Interviewer: The starting design is an antibody Fv against the cell division protein ZapA from Burkholderiales.

Target: MEQIDVRILDREYRLAVSPDQRERLLEAVSMVDGRMRALRDSGRVAGIDRIAVMAALQLANELLGAPAAGAGTTTTGDIIRRIRSIKEEIDAEIERQERLF

Starting design: VH: DVQLQESGPSLVKPSQTLSLTCSVTGDSVTSDYWSWIRKFPGNRLEYMGYVDPSGSTNYNPSLKSRISITRDTSKNQYYLDLNSVTTEDTATYYCANLRKGYWGQGTLVTVSA VL: DIVLTQSPATLSVTPGNSVSLSCRASQSIYHYLHWYQQKSHESPRLLIKYNDIRESGIPSRFRGRGRGTRFRLSINSVETEDFGMYFCQQDFNDNITFGGGTKLEIK

The two are predicted to dock like this:
Amino acid sequence: MEQIDVRILDREYRLAVSPDQRERLLEAVSMVDGRMRALRDSGRVAGIDRIAVMAALQLANELLGAPAAGAGTTTTGDIIRRIRSIKEEIDAEIERQERLF
Amino acid sequence: DVQLQESGPSLVKPSQTLSLTCSVTGDSVTSDYWSWIRKFPGNRLEYMGYVDPSGSTNYNPSLKSRISITRDTSKNQYYLDLNSVTTEDTATYYCANLRKGYWGQGTLVTVSA
Amino acid sequence: DIVLTQSPATLSVTPGNSVSLSCRASQSIYHYLHWYQQKSHESPRLLIKYNDIRESGIPSRFRGRGRGTRFRLSINSVETEDFGMYFCQQDFNDNITFGGGTKLEIK
């Protein structure tokens, strides 16, 4: 496991990630960051917590609308659980970093 | 409705300073990132720099020795100063908020003796 | 500097047909890629932010896709109002850069 620093909506987060998942995580960070920035700049949603929830819902809705690849592929429930797990890791890292200041 | 309007001279002599004003209505120059972009003959766009909400600036490294971006919050304006211009600085200059997609109409500045 | 290379430089199409415009970055910029349209005598118009998020009011026939170093703007069933210049732009870092543009013109 290695530690990487990322920036989402002008806040820094330190995340733990295995080396073989590093690039995928950075791609996911950029997707979440872009959604959150678009929401903030629209002016329709205030507060970082609400912006984050809306971004997560937008991404989940896109996953649910994706064509199924056939029987035996990743289910919608599996995808949503994976997203939640990633968010929980990010929130835990934020708490650790905030203790340094 | 957010509107941006460039103003300033259309002709500047080589070695002089090009000075432009962007007037912003419908938003505050202190609430967001405000940029200068230029478009050369031949349709090449170049980012020049921005001023952020704190008044801090970021400049294109190729211009950093000659560029200054400032603002006047009481007039809700921000400014471009480009020193020591040459004919290669002839371009259409835009003020813009790249985050929200707002652009001024652009002003052609010709650098010629 | 992150160089954005757009291809082709000019793309001729008959209205009703679909096109795909290419933007390649000199290094990974993840999803920090935006698309602009600029018609003659107009200012640039933001079409798509962060690779695939359409700006408000942009028709659904405009779609962005890609990641990393390879990006495409698709225009399904080109309309006569779509002709003009298209630029990609990145803001992965503070040194914002634009691509050289693709001119979309009537065949």
């Amino acid at each position: 496991m290695e530690q990487i620093d990322v920036r989402i909506l002008d806040r820094e987060y330190r995340l733990a990630v295995s080396p073989d998942q590093r690039e995928r995580l950075l791609e996911a960070v950029s997707m979440v960051d872009g959604r959150m920035r678009a929401l903030r700049d629209s002016g329709r949603v205030a507060g970082i917590d609400r912006i984050a929830v809306m971004a997560a819902l937008q991404l989940a809705n896109e996953l649910l609308g994706a064509p199924a690849a056939g029987a035996g592929t990743t289910t919608t429930g599996d995808i949503i659980r994976r997203i939640r797990s990633i968010k929980e890791e990010i929130d835990a890292e934020i708490e650790r970093q905030e203790r340094l200041f | 409705d957010v509107q941006l309007q460039e103003s300033g001279p259309s002709l500047v002599k080589p070695s002089q300073t090009l000075s432009l004003t962007c007037s912003v209505t419908g938003d505050s120059v202190t609430s967001d990132y405000w940029s200068w972009i230029r478009k050369f003959p031949g349709n090449r766009l170049e980012y020049m720099g921005y001023v952020d909400p704190s008044g801090s600036t970021n400049y294109n490294p190729s211009l950093k020795s000659r560029i200054s971006i400032t603002r006047d919050t009481s007039k809700n304006q921000y400014y471009l100063d480009l020193n020591s211009v040459t004919t290669e600085d002839t371009a259409t200059y835009y003020c813009a908020n790249l985050r929200k997609g707002y652009w001024g109409q652009g002003t052609l500045v010709t650098v010629s003796a | 500097d992150i160089v954005l290379t757009q291809s082709p430089a000019t793309l001729s199409v008959t209205p009703g047909n679909s096109v795909s415009l290419s933007c390649r970055a000199s290094q990974s910029i993840y999803h920090y890629l935006h698309w602009y349209q600029q018609k003659s005598h107009e200012s640039p118009r933001l079409l798509i932010k962060y690779n695939d998020i359409r700006e408000s009011g942009i028709p659904s026939r405009f779609r962005g896709r890609g990641r990393g170093t390879r990006f495409r703007l698709s225009i399904n069933s080109v309309e006569t109002e779509d002709f003009g210049m298209y630029f990609c732009q990145q803001d992965f870092n503070d040194n914002i850069t634009f691509g050289g543009g693709t001119k979309l013109e009537i065949k």

How does it sit?

Designer: Every structure and binding effect here is computed, not measured. Numbering is sequential along each chain; binder residues carry VH or VL, and unlabelled residues are the target's.

VL lies along a helical surface. VL Y30, VL H31 and VL Y32 cover E23 to D33, while VL Y50, VL D52 and VL I53 cover G34 to A38. VH R99 forms a salt bridge with D41.

Interviewer: VL Y50 rests against G34 and R37. True or false: the VL Y50F candidate binds less tightly than the start.

Designer: True, far less tightly in the prediction, with no reliable pose. Only a hydroxyl is removed, and the contacts don't explain the loss.

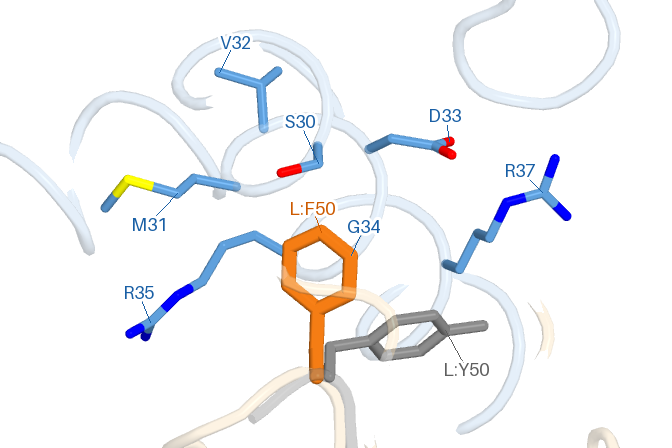
VL Y50F overlaid on the earlier pose near G34 and R37, with the old side chain gray, the new orange and target residues blue. In every panel, a dashed line is a polar contact in that particular model; the description keeps to bonds found in a majority of the models.

Interviewer: VL H31 hydrogen-bonds to S30 and touches M31. I'm curious whether VL H31N holds the target more firmly.

Designer: No, about as firmly, as modelled, so the start remains the incumbent. Asparagine loses M31 but keeps hydrogen bonds to S30, which may suffice.

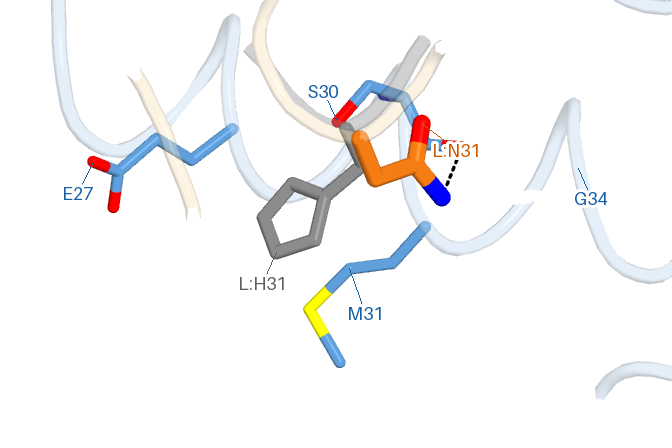
VL H31N beside S30 and M31.

Interviewer: VL D91 has no consistent target contact. Judge VL D91E: does binding drop?

Designer: No, predicted binding climbs, and this becomes the incumbent. Glutamate reaches farther but also finds no steady partner, leaving the gain unexplained.

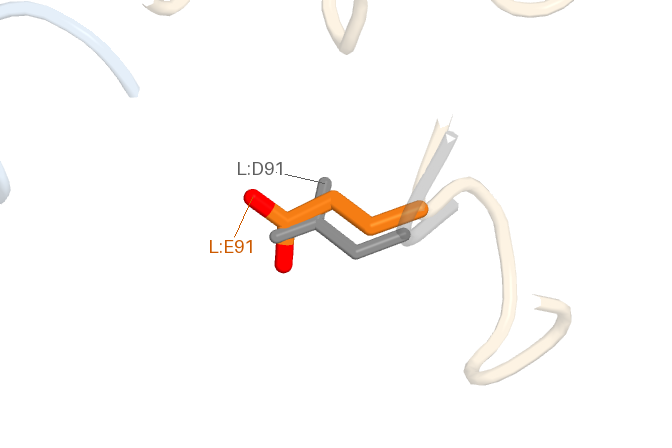
VL D91E, with no target residue close enough to draw.

Interviewer: VH K100 grazes D41, and VL D52 pairs with R35 near E62. With only VH K100R and VL D52E changed, would binding remain the same?

Designer: No, it is expected to decrease. Those contacts persist and VL K49 gains a salt bridge to D41, so the cause is unclear.

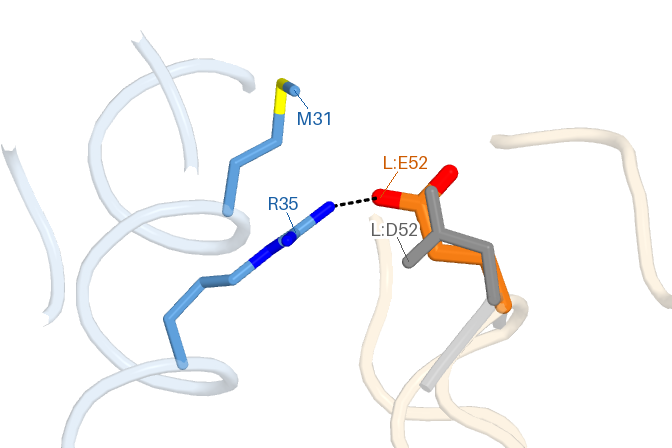
VL D52E beside M31 and R35.

Interviewer: In the incumbent, VL H31 touches E27, S30 and M31. Indicate whether VL H31Y raises, lowers or preserves binding.

Designer: It roughly preserves computed binding and isn't kept. Tyrosine retains the packing and the backbone hydrogen bond to S30, suggesting histidine's side-chain bond is dispensable.

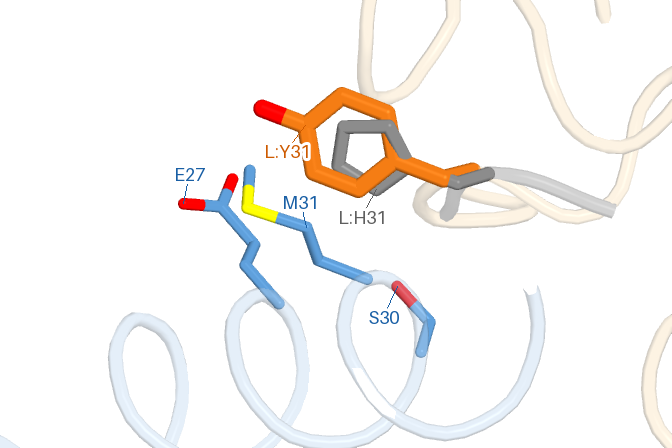
VL H31Y beside E27, S30 and M31.

Interviewer: Does VL Y50A, at the position covering G34 and R37, enhance binding?

Designer: No, it sharply reduces predicted binding, leaving no trustworthy pose. Glycine has no side chain, so G34 probably offers a flat patch that a ring covers and alanine cannot.

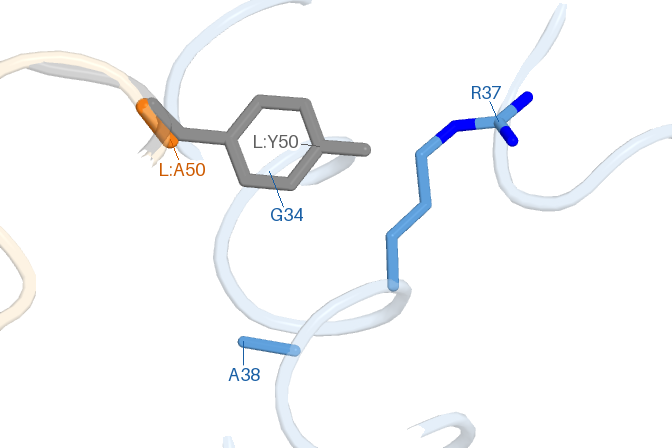
VL Y50A overlaid on the earlier pose near G34 and R37.

Interviewer: VL I53 lies against R35 and A38. True or false: VL I53Y binds less tightly than the incumbent.

Designer: False; modelled binding is roughly equal, so isoleucine stays. Tyrosine touches the same pair, and VL K49 gains a bridge to D41. There seems to be spare room here.

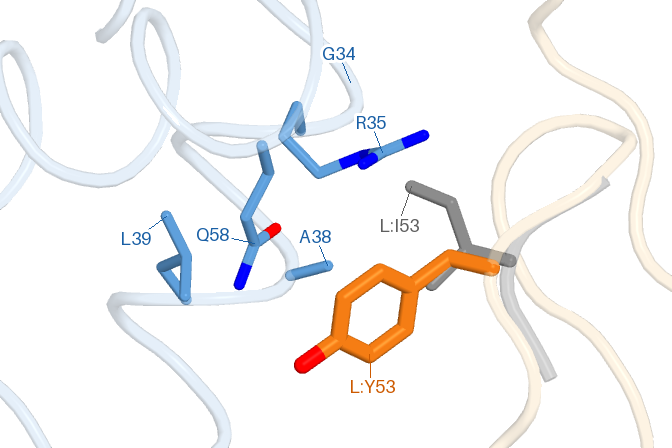
VL I53Y beside R35 and A38.

Interviewer: VL Y30 hydrogen-bonds to E23 and lies along L26, E27 and S30; VL Y32 bonds to D33; VL I53 meets R35 and A38. Do VL Y30E, VL Y32R and VL I53L together give a firmer hold?

Designer: No, a far weaker one is predicted, with no dependable pose. Losing two rings and placing an acid near E23 and E27 could both hurt.

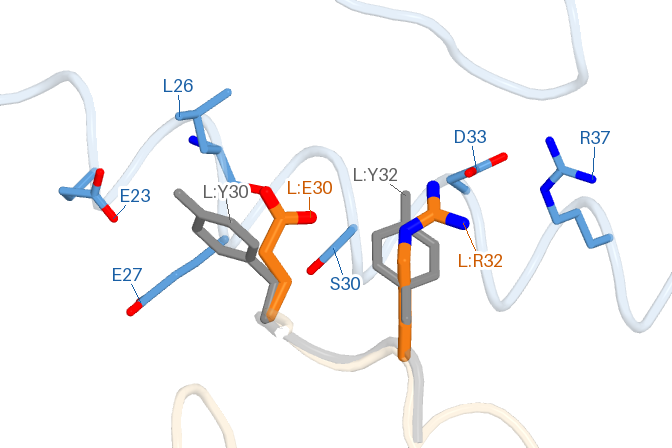
VL Y30E and VL Y32R overlaid on the earlier pose near E23, E27 and D33.

Interviewer: Judge VL H31G, VL Y32N and VL D52S together, replacing partners of S30, D33 and R35 respectively: does binding drop?

Designer: Yes, computed binding drops steeply, and placement becomes uncertain. Smaller side chains may give up too much contact, though no single replacement can be blamed.

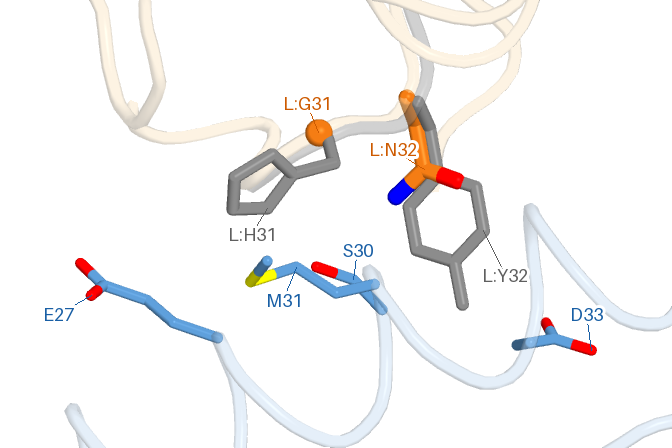
VL Y32N and VL H31G overlaid on the earlier pose near S30 and D33.

Interviewer: VL H31 bonds to S30, VL L33 has no steady contact, and VL Y50 covers G34 and R37. Would binding stay the same with VL H31N, VL L33F and VL Y50F?

Designer: No, it is predicted to increase, and all three carry forward. VL N31 keeps the backbone bond to S30, VL F50 covers the same patch, and VL F33 makes no steady contact; VL R67 leaves E27. Since VL Y50F fares badly alone, its effect apparently depends on the surrounding residues.

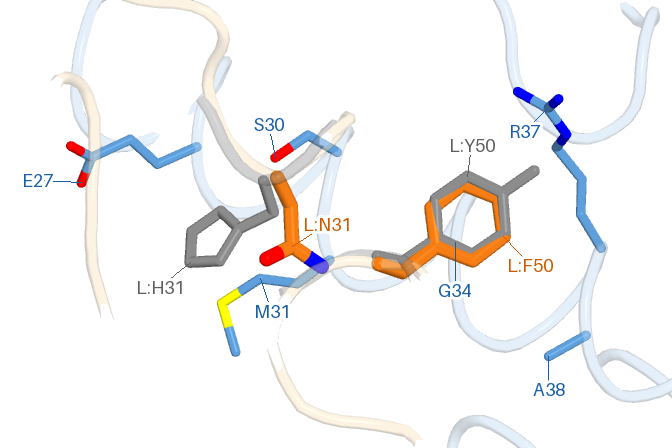
VL H31N and VL Y50F beside S30, G34 and R37.

Interviewer: VL I53 still meets R35 and A38. Does VL I53L raise, lower or preserve binding?

Designer: It roughly preserves modelled binding, and the incumbent stands. Leucine keeps R35 but loses A38, suggesting that contact matters little.

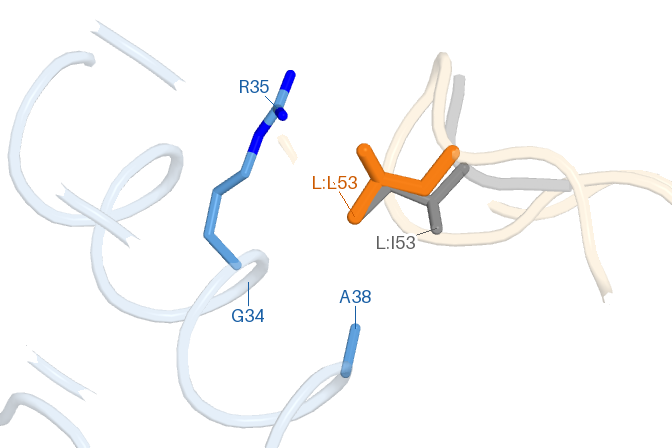
VL I53L beside R35 and A38.

Interviewer: Now VH R99 sits near R37 and R40, VL D52 only brushes R35, and VL E91 forms a salt bridge with R37. Does combining VH R99K, VL D52Y and VL E91D enhance binding?

Designer: No, expected binding falls greatly, with no convincing pose. The shorter acid may miss R37, but the other replacements could contribute.

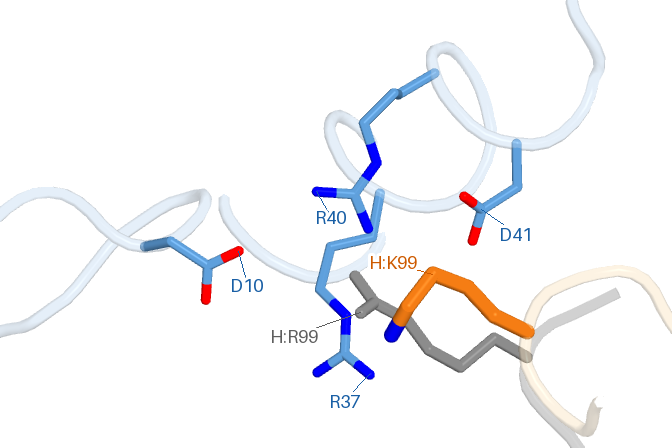
VH R99K overlaid on the earlier pose near R37, R40 and D41.

Interviewer: VH R99 faces those like charges, while VL Y32 touches S30 and bonds to D33. True or false: VH R99E with VL Y32R binds less tightly.

Designer: True, far less tightly by prediction, and no pose is reliable. An acid ought to suit the arginines, so I suspect the lost tyrosine, though neither replacement is isolated.

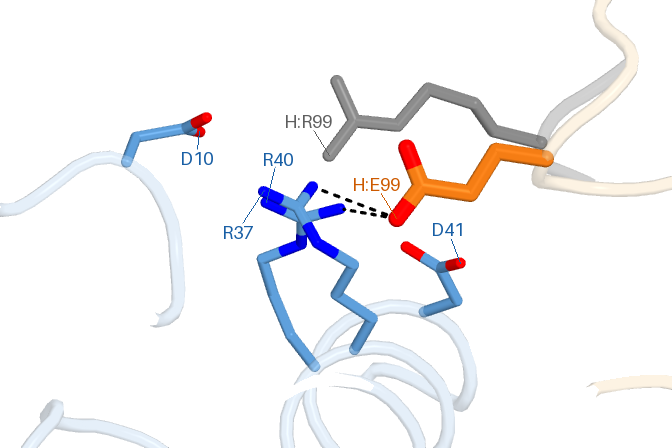
VH R99E beside R37, R40 and D41.

Interviewer: VL N31 contacts S30 and M31, and VL E91 pairs with R37. I wonder whether VL N31D with VL E91D holds more firmly.

Designer: No, much less firmly, as computed, without a settled pose. Shortening the acid may break the bridge, and the new charge may repel E27.

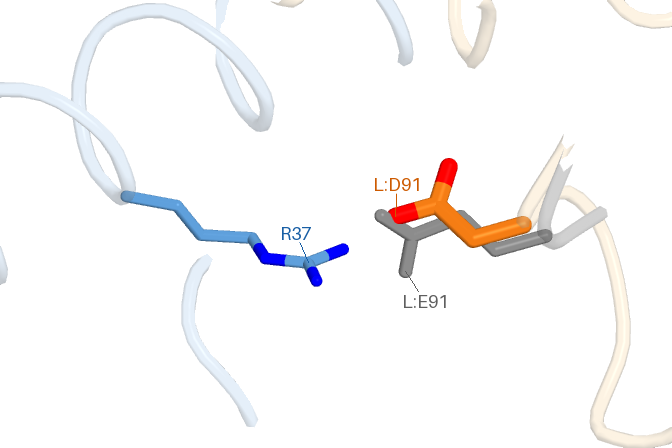
VL E91D overlaid on the earlier pose near R37.

Interviewer: Judge VH R99N with VL D52N, replacing the arginine near R37 and R40 and the aspartate brushing R35: does binding drop?

Designer: No, predicted binding climbs, and both are kept. VH N99 hydrogen-bonds to R37, and VL N52 to R35. Those bonds and reduced repulsion plausibly help, though the credit can't be divided.

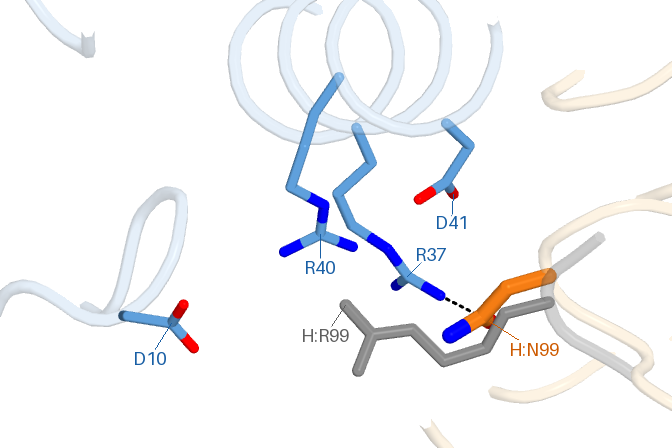
VH R99N beside R37, R40 and D41.

Interviewer: VL F50 covers G34 and R37, and VL E91 bridges to R37. If VL F50H and VL E91H were the only differences, would binding hold?

Designer: No, modelled binding decreases sharply, with no credible pose. Histidines probably supply neither the nonpolar face nor the negative charge that suits R37.

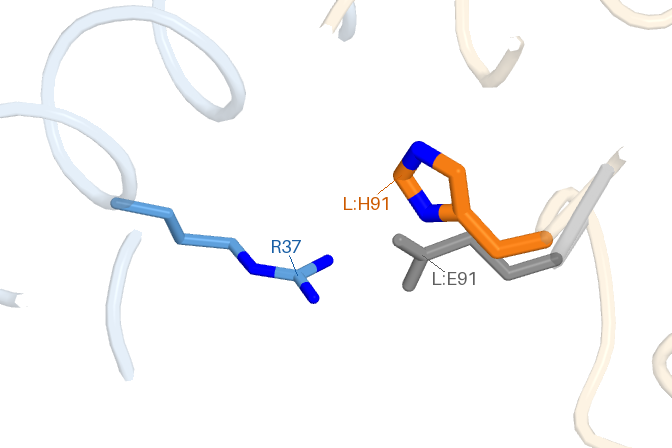
VL E91H overlaid on the earlier pose near R37.

Interviewer: VL N31 touches S30 and M31. Indicate whether VL N31Y raises, lowers or preserves binding.

Designer: It about preserves predicted binding, so asparagine stays. Tyrosine adds contact with E27 and keeps the backbone bond to S30, which may matter more than side-chain size.

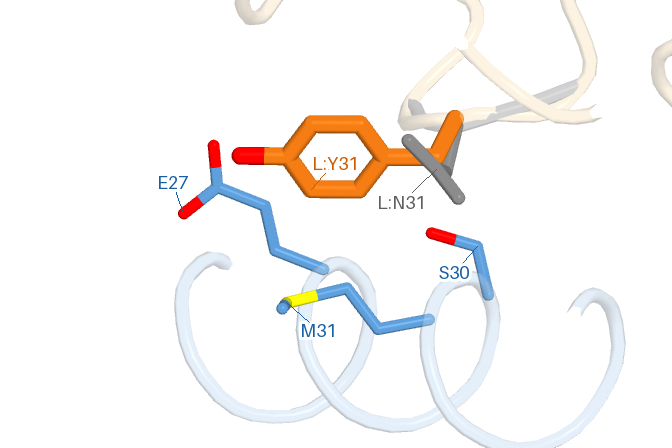
VL N31Y near E27, S30 and M31, with the old binder overlaid on the new pose.

Interviewer: Does VL E91V, replacing the acid paired with R37, enhance binding?

Designer: No, it greatly reduces computed binding, leaving no reliable placement. Valine cannot form the salt bridge, and this lone replacement is the clearest sign that the pairing matters.

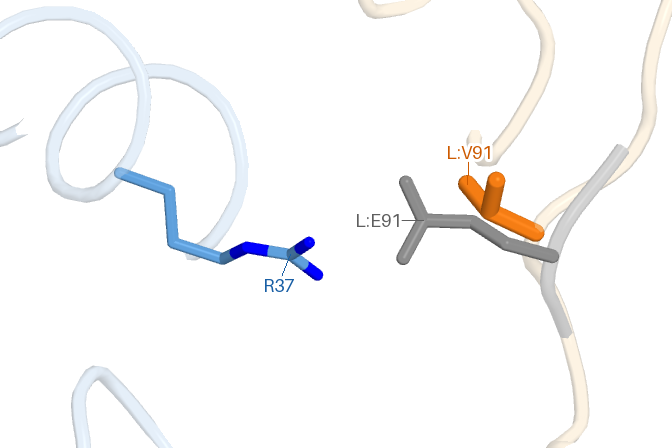
VL E91V overlaid on the earlier pose near R37.

Interviewer: Which candidate is best overall?

Designer: The one carrying VH R99N, VL H31N, VL L33F, VL Y50F, VL D52N and VL D91E. It is predicted to bind far better than the start, with a confidently modelled interface.

Final design: VH: DVQLQESGPSLVKPSQTLSLTCSVTGDSVTSDYWSWIRKFPGNRLEYMGYVDPSGSTNYNPSLKSRISITRDTSKNQYYLDLNSVTTEDTATYYCANLNKGYWGQGTLVTVSA VL: DIVLTQSPATLSVTPGNSVSLSCRASQSIYNYFHWYQQKSHESPRLLIKFNNIRESGIPSRFRGRGRGTRFRLSINSVETEDFGMYFCQQEFNDNITFGGGTKLEIK

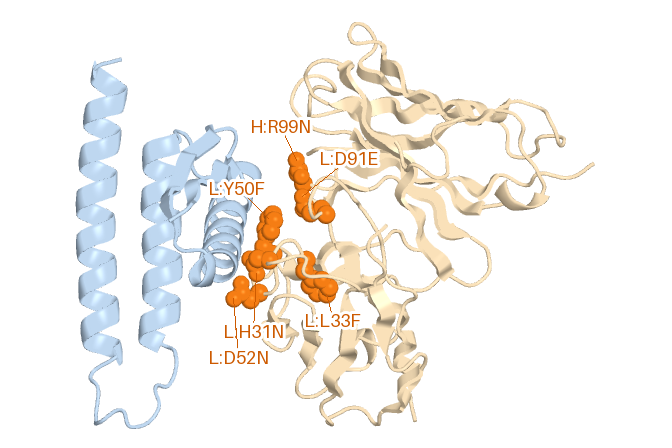
The final complex, with the target pale blue, the binder pale orange and side chains that differ from the start as orange spheres.

Interviewer: What does this target want from a binder?

Designer: The predictions favor surrounding R37 with glutamate at VL 91, a ring at VL 50 that also covers G34, and a neutral hydrogen-bonding partner at VH 99. Asparagine there is favored together with asparagine at VL 52, facing R35. Whether phenylalanine serves at VL 50 depends on the rest of the design.

They also favor keeping VL Y30 against E23, L26 and E27, and VL Y32 against S30 and D33, though that evidence comes from combined replacements. VL 31 accepts histidine, asparagine or tyrosine, and VL 53 accepts isoleucine, leucine or tyrosine.

They disfavor alanine at VL 50, losing the charge at VL 91, and combinations that shorten that acid or strip the tyrosines from VL 30 and VL 32.